Client: What is the target, and where does the binder sit?

Consultant: It is a thioesterase from Sneathiella. The site combines a largely hydrophobic patch of helix and strand, an adjoining loop near the N-terminus, and several charged side chains around the edge.

Client: The target sequence is: MNNIPDGFTKSPRRSPLTDPWEPIYVKMAEAGGILAIEVREAHCNGRGFAHGGMIAALSDNTMGMSLVLKARKKFENDKLSAVTLSMTTDYVDSAQICDWLEFRANVLKVGRSIGFTEMKVVAIRDGEERLIARANASFKLV

The starting design, a 63-residue helical minibinder, is: SKEEEEEAIADQLRLFIALMSDSPDGGEQAEMLRKMLKSVKKNKDIYDKAKALLERIKEEANQ

The two are predicted to dock like this:
């Protein structure tokens, strides 16, 4: 993919875990933030498919980011952060090099101390969406 | 509407604040954006600066 889809920017977040996976893109959506990558070899297992652990890590990031956004706005506290308590990921299909992967989170509930999220990972190729994974998680707000 | 545009800009600021806060070198930039967020709905100059900043970030992603 030579151009990124409309609305995405490079994510300014850096971390030791995800730096090898750059560039990582982000877009604001109504349900929360969307992270995205174009699948490259650095994202893949030894068989050339997007690695389940990489998918889980970016799913955790997307759900946590989306929860923090809603919690900070709800409680008017720009310092809130989230620590993952539990996460379940179900892998439905595989993604491969050159797929555009979008990690799309939905915040289910923002409690005082615990938030709940769900999400799906979709691959986009030739304008068609294919479901790759789905996840749900709970987080402690700190 | 004007309120919808202001809220959209505020939401984009919130997104970047969250992303920069988690980055090792992002704390100073996040604090600058927090100050901008506090005034974006009530100060036109800050609103215009926030829009310009977000537009620049979008343009850089396409380079």
């Amino acid at each position: 993919m030579n151009n990124i889809p409309d609305g995405f920017t490079k994510s300014p977040r850096r971390s030791p875990l995800t730096d090898p996976w750059e560039p990582i893109y982000v877009k604001m959506a109504e349900a929360g933030g969307i992270l995205a990558i174009e699948v490259r070899e650095a994202h893949c297992n030894g068989r050339g498919f997007a690695h389940g652990g990489m998918i889980a890590a970016l799913s955790d990031n997307t759900m946590g980011m989306s929860l923090v956004l809603k919690a900070r706005k709800k409680f008017e506290n720009d310092k809130l952060s989230a620590v993952t308590l539990s996460m379940t990921t179900d892998y439905v299909d595989s993604a491969q090099i050159c797929d555009w992967l979008e990690f799309r989170a939905n915040v289910l509930k923002v409690g005082r101390s615990i938030g709940f999220t769900e999400m799906k990972v979709v691959a986009i190729r030739d304008g068609e969406e294919r479901l790759i994974a789905r996840a749900n998680a709970s987080f402690k707000l700190v | 509407s004007k309120e919808e545009e202001e809220e959209a800009i505020a939401d984009q600021l919130r997104l970047f604040i969250a992303l920069m806060s988690d980055s090792p070198d992002g704390g100073e930039q996040a604090e600058m954006l927090r100050k901008m967020l506090k005034s974006v709905k009530k100060n036109k100059d800050i609103y215009d600066k926030a829009k310009a900043l977000l537009e620049r970030i979008k343009e850089e992603a396409n380079q």

How do they meet?

Consultant: Nothing here is measured in a lab; the structures and the effect of every edit are computed predictions. Binder helix 1 lays L15 and L19 across a patch that includes target V26 and M65, while F16 and M20 touch target P12. Binder E7 and D11 form salt bridges with target K73, and D22 with target R13. Helix 2 approaches target D78, and helix 3 rests against target T9.

Client: What does L37F do, in helix 2?

Consultant: It underperforms the starting design in silico. Binder L37 only grazes target D78, and phenylalanine finds no lasting partner. Binder R34 loses its hydrogen bond to the D78 backbone, though N62 gains contacts with target T9 and K10. A charged loop probably offers little to an aromatic ring.

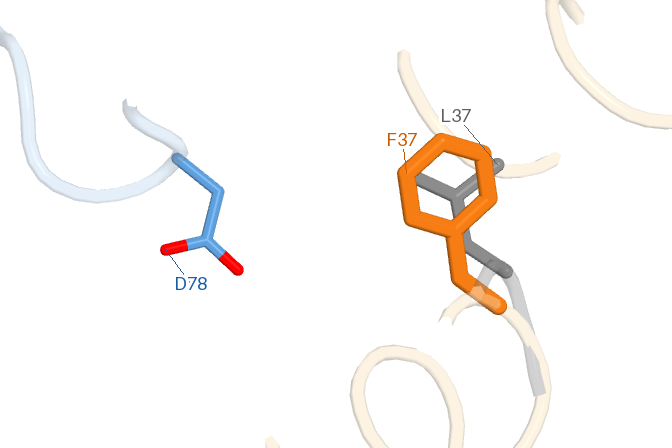
L37F is shown near target D78, with the old side chain gray, the new one orange and target residues blue. The close-ups each come from a single predicted structure, whose polar contacts are dashed; the text goes by what most predictions agree on, which may be fewer bonds.

Client: And K58R, in helix 3?

Consultant: Predicted affinity is about the same. Lysine and arginine, both long and positive, each lie against target T9. The starting design remains the running best.

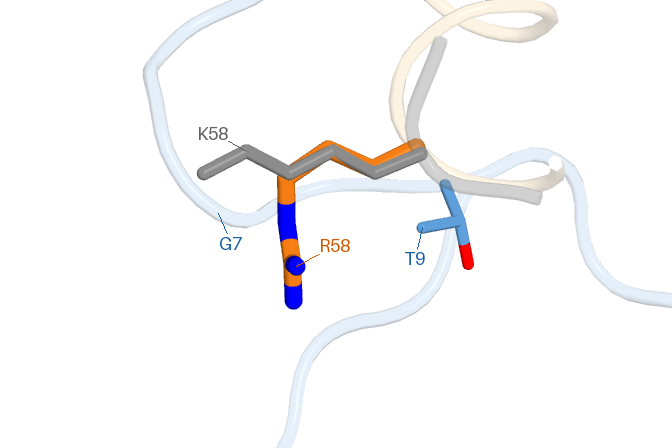
K58R is shown with target G7 and T9.

Client: What about D22S, at the end of helix 1?

Consultant: It makes no clear difference in silico and is not kept. The salt bridge to target R13 becomes a hydrogen bond, and binder S21 gains a hydrogen bond to target R72. These may offset the lost charge pair.

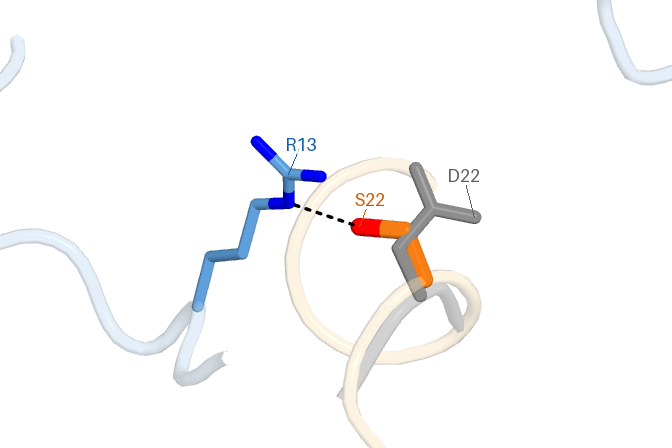
D22S is shown with target R13.

Client: How does A18L fare, in helix 1?

Consultant: It outperforms the starting design in silico and becomes the running best. Alanine scarcely reaches target V68, L69 and R72, whereas leucine settles against M65, V68 and L69. Burying this nonpolar surface probably outweighs the loss of binder E31's salt bridge to target K79 and R34's hydrogen bond to target D78. Binder R34 also moves away from the like-charged target R72.

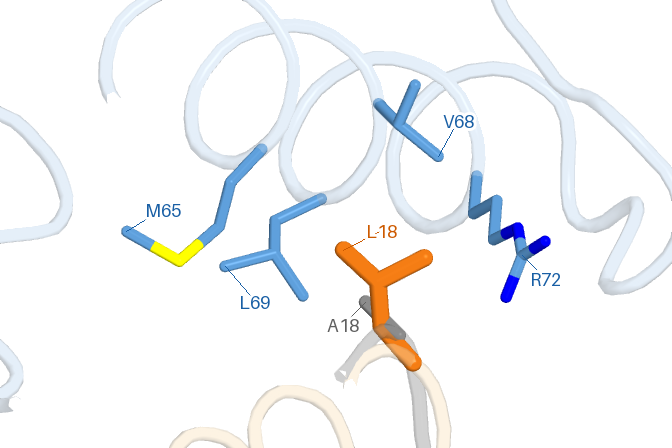
A18L is shown with target M65, V68, L69 and R72.

Client: With L18 in place, what does A61L do in helix 3?

Consultant: Predicted affinity is higher, so the running best now carries both edits. Alanine touches target T9, while leucine spans T9 and P12, whose ring suits a nonpolar partner. Binder N62 also meets T9, and D22 gains a backbone hydrogen bond to target R14 as S23 loses its own. Binder L15 and L19 give up some hydrophobic contact, but better coverage of the loop seems to compensate.

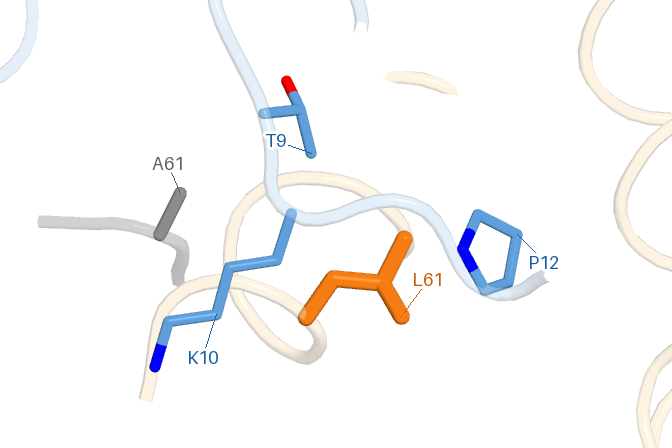
A61L is shown with target T9, K10 and P12, with the old binder laid onto the new pose.

Client: What about L15M, in helix 1?

Consultant: That is expected to hurt. Methionine keeps leucine's contacts with target V26 and M28 and adds L69. Elsewhere, though, binder D22 and P24 lose contacts with target R14, and L61 leaves T9. The more flexible side chain may seat the helix differently.

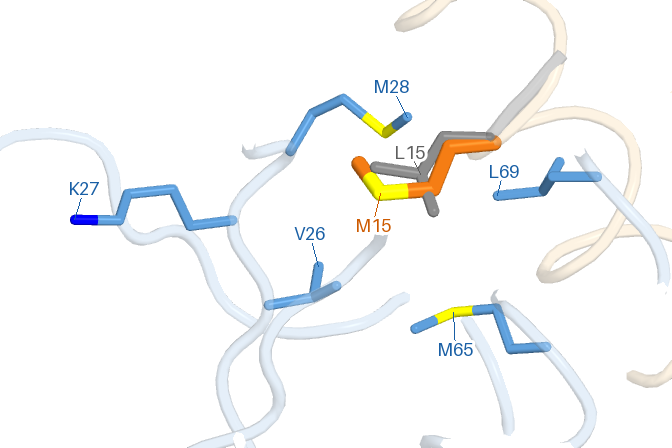
L15M is shown with target V26, K27, M28, M65 and L69.

Client: How does K58R fare on the current running best?

Consultant: Here it underperforms in silico. Arginine still touches target T9, but binder L61 no longer does, and D22 loses its backbone bond to target R14. New hydrogen bonds from binder S23 and N62 apparently do not make up for this. An edit that is neutral in one design can be costly in another, here perhaps because L61 is close by.

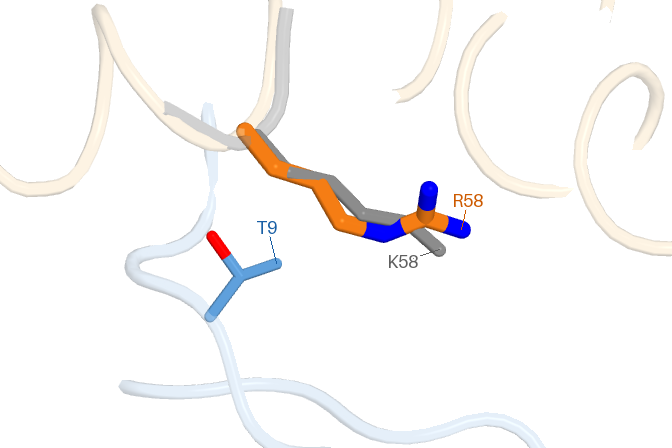
K58R is shown with target T9.

Client: And L18Q?

Consultant: Predicted affinity is lower. Glutamine retains contact with target M65 and V68 but loses L69, and the binder's D22 backbone bond and L61 contact with target T9 go too. A polar amide is probably a poor match for this hydrophobic patch.

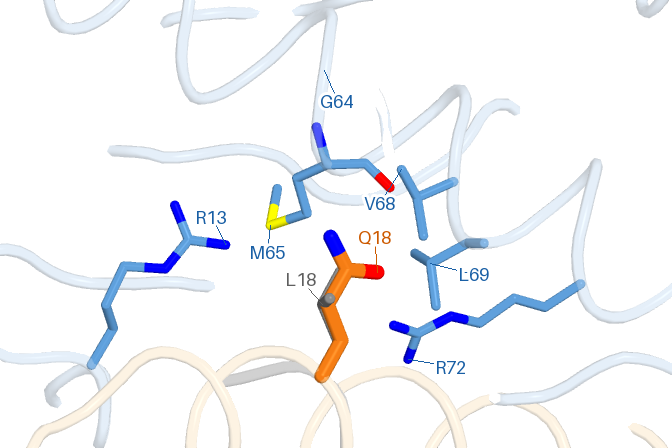
L18Q is shown with target R13, G64, M65, V68, L69 and R72.

Client: What happens with E7D, early in helix 1?

Consultant: It is roughly neutral in silico, and E7 stays. The shorter aspartate loses the salt bridge to target K73 and finds no stable replacement. Binder D11 also pairs with K73, which may make this bridge dispensable.

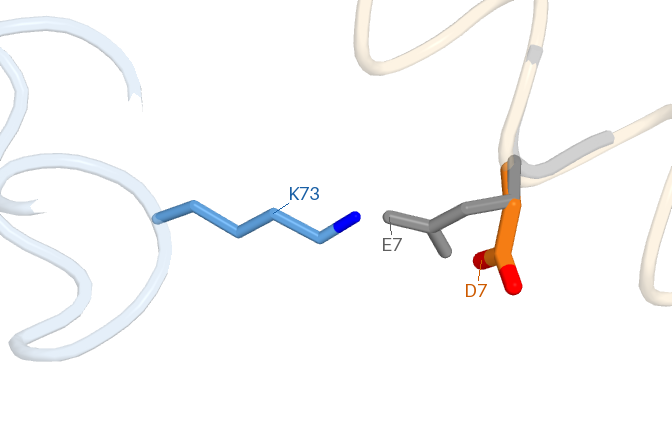
E7D is shown with target K73.

Client: And I17R, farther along that helix?

Consultant: It is expected to hurt. Isoleucine only brushes target R72, while arginine reaches target D78 and forms a salt bridge. However, binder R34 loses its own bridge to D78, and D22 loses its backbone bond. The new arginine seems to displace an existing partner, so there is no net gain in charge pairing.

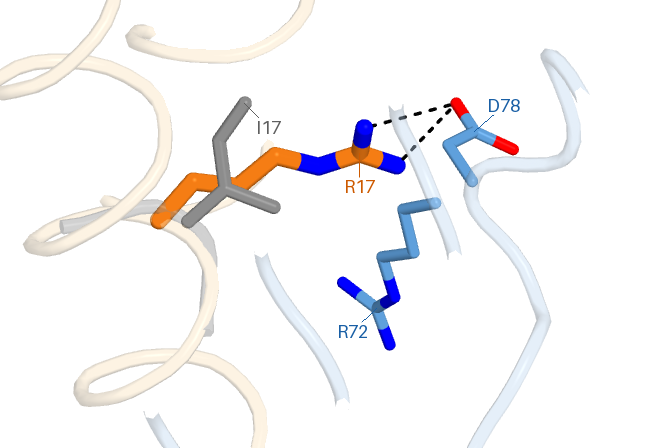
I17R is shown with target R72 and D78.

Client: What does K58N do?

Consultant: The design underperforms the running best in silico. Asparagine trades lysine's packing against target T9 for a hydrogen bond to it. As with arginine in this background, binder L61 leaves T9 and D22 loses its backbone bond, which may cost more than the new hydrogen bonds return.

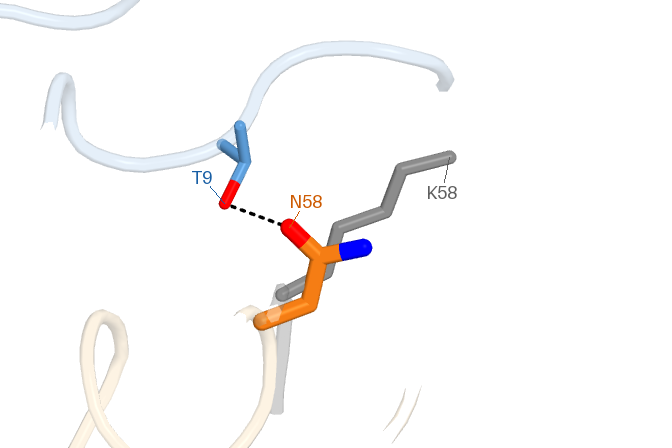
K58N is shown with target T9.

Client: How about F16L, in helix 1?

Consultant: Predicted affinity drops. Phenylalanine rests against target P12, whereas leucine makes no consistent target contact. Binder R34 also loses its salt bridge to target D78. Aromatic rings stack well on proline, and leucine probably lacks the reach and flat face to substitute.

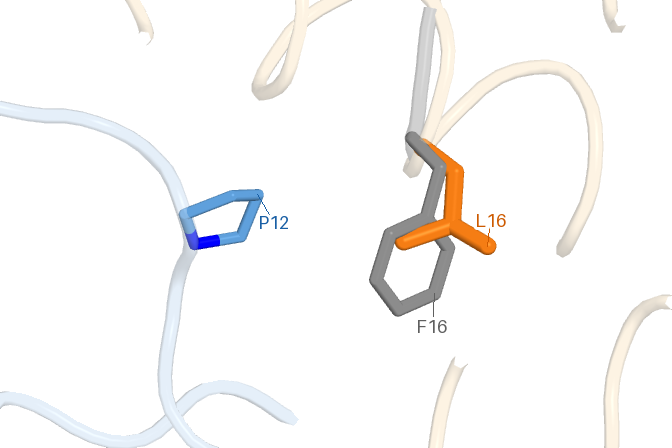
F16L is shown with target P12.

Client: What about K58A?

Consultant: It is expected to hurt. Alanine still touches target T9, but binder L61 shifts from T9 to K10, and D22 loses its backbone bond to target R14. Merely touching T9 from position 58 appears insufficient.

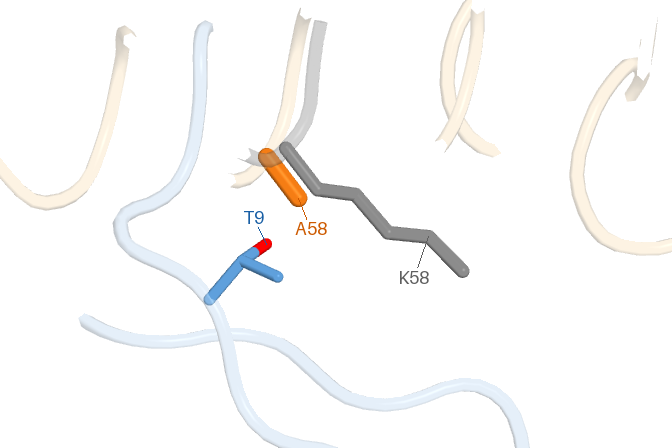
K58A is shown with target T9.

Client: And K58L?

Consultant: Predicted affinity is far lower. Leucine also touches target T9, with the same shifts as alanine, and binder P24 loses target R14 as well. The contacts do not explain the size of the drop. Lysine may best combine a slender chain and a charged tip beside L61.

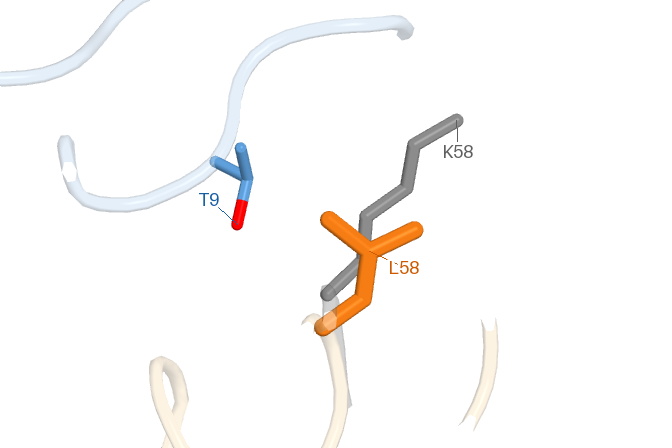
K58L is shown with target T9.

Client: What does L18Y do?

Consultant: It performs about equally in silico, so L18 stays. Tyrosine covers target M65, V68 and L69, as leucine does, and extends to R13. Meanwhile binder L15 and L19 lose target V26, and F16 loses P12. The ring seems to suit the patch, but at its neighbors' expense.

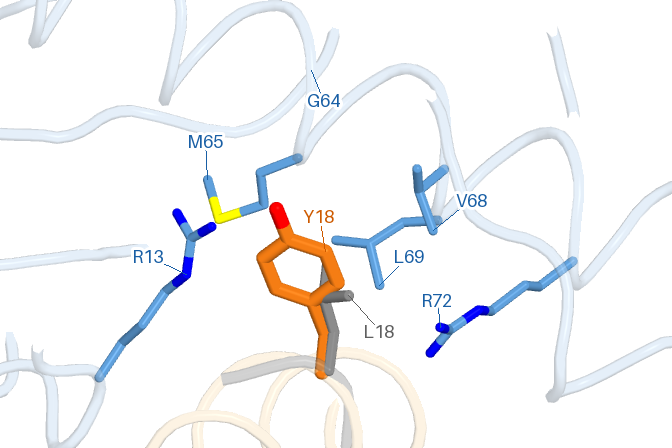
L18Y is shown with target R13, G64, M65, V68, L69 and R72.

Client: And S23Q, in the loop after helix 1?

Consultant: Predicted affinity is essentially unchanged, and the edit is not kept. Serine touches target P12 and hydrogen-bonds to its backbone. Glutamine lies along P12, R13 and R14 and bonds to the R14 backbone, while binder D22 and P24 lose their contacts with R14. It looks like an even exchange.

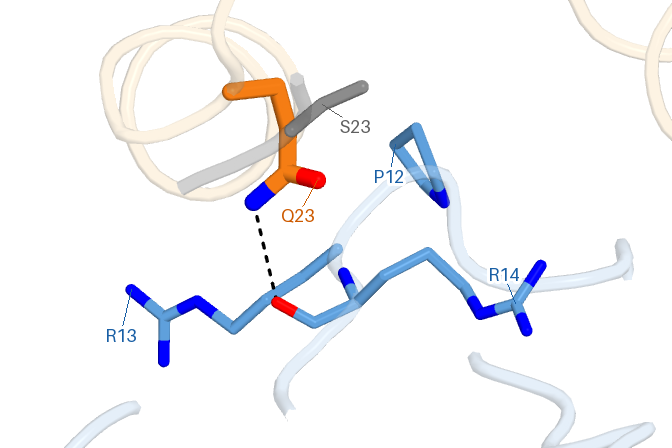
S23Q is shown with target P12, R13 and R14.

Client: Which design is best overall?

Consultant: The one carrying A18L and A61L. It far outperforms the starting design in silico, and its interface is predicted with confidence. Its sequence is: SKEEEEEAIADQLRLFILLMSDSPDGGEQAEMLRKMLKSVKKNKDIYDKAKALLERIKEELNQ

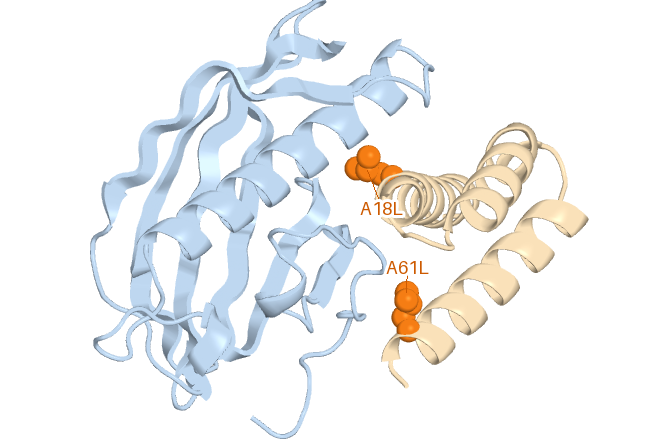
The whole final complex is shown with the target pale blue, the binder pale orange, and the side chains that differ from the start as orange spheres.

Client: So what does this target want from a binder?

Consultant: The predictions favor hydrophobic coverage of two areas. On the helix and strand patch, binder position 18 needs a sizable nonpolar surface against target M65, V68 and L69: leucine or tyrosine does better than alanine or glutamine. At 15, leucine is preferred to methionine against target V26 and M28. On the target loop, the predictions favor an aromatic F16 against P12 and L61 across T9 and P12, with lysine beside it at 58.

Polar positions at the edge are more forgiving, with D7, S22 and Q23 each tolerated where tried. The predictions argue against replacing K58 once L18 and L61 are present, especially with leucine. They also disfavor phenylalanine at 37 and an arginine at 17 that competes with binder R34 for target D78. A new contact is worth having only if it outweighs what the rest of the interface gives up.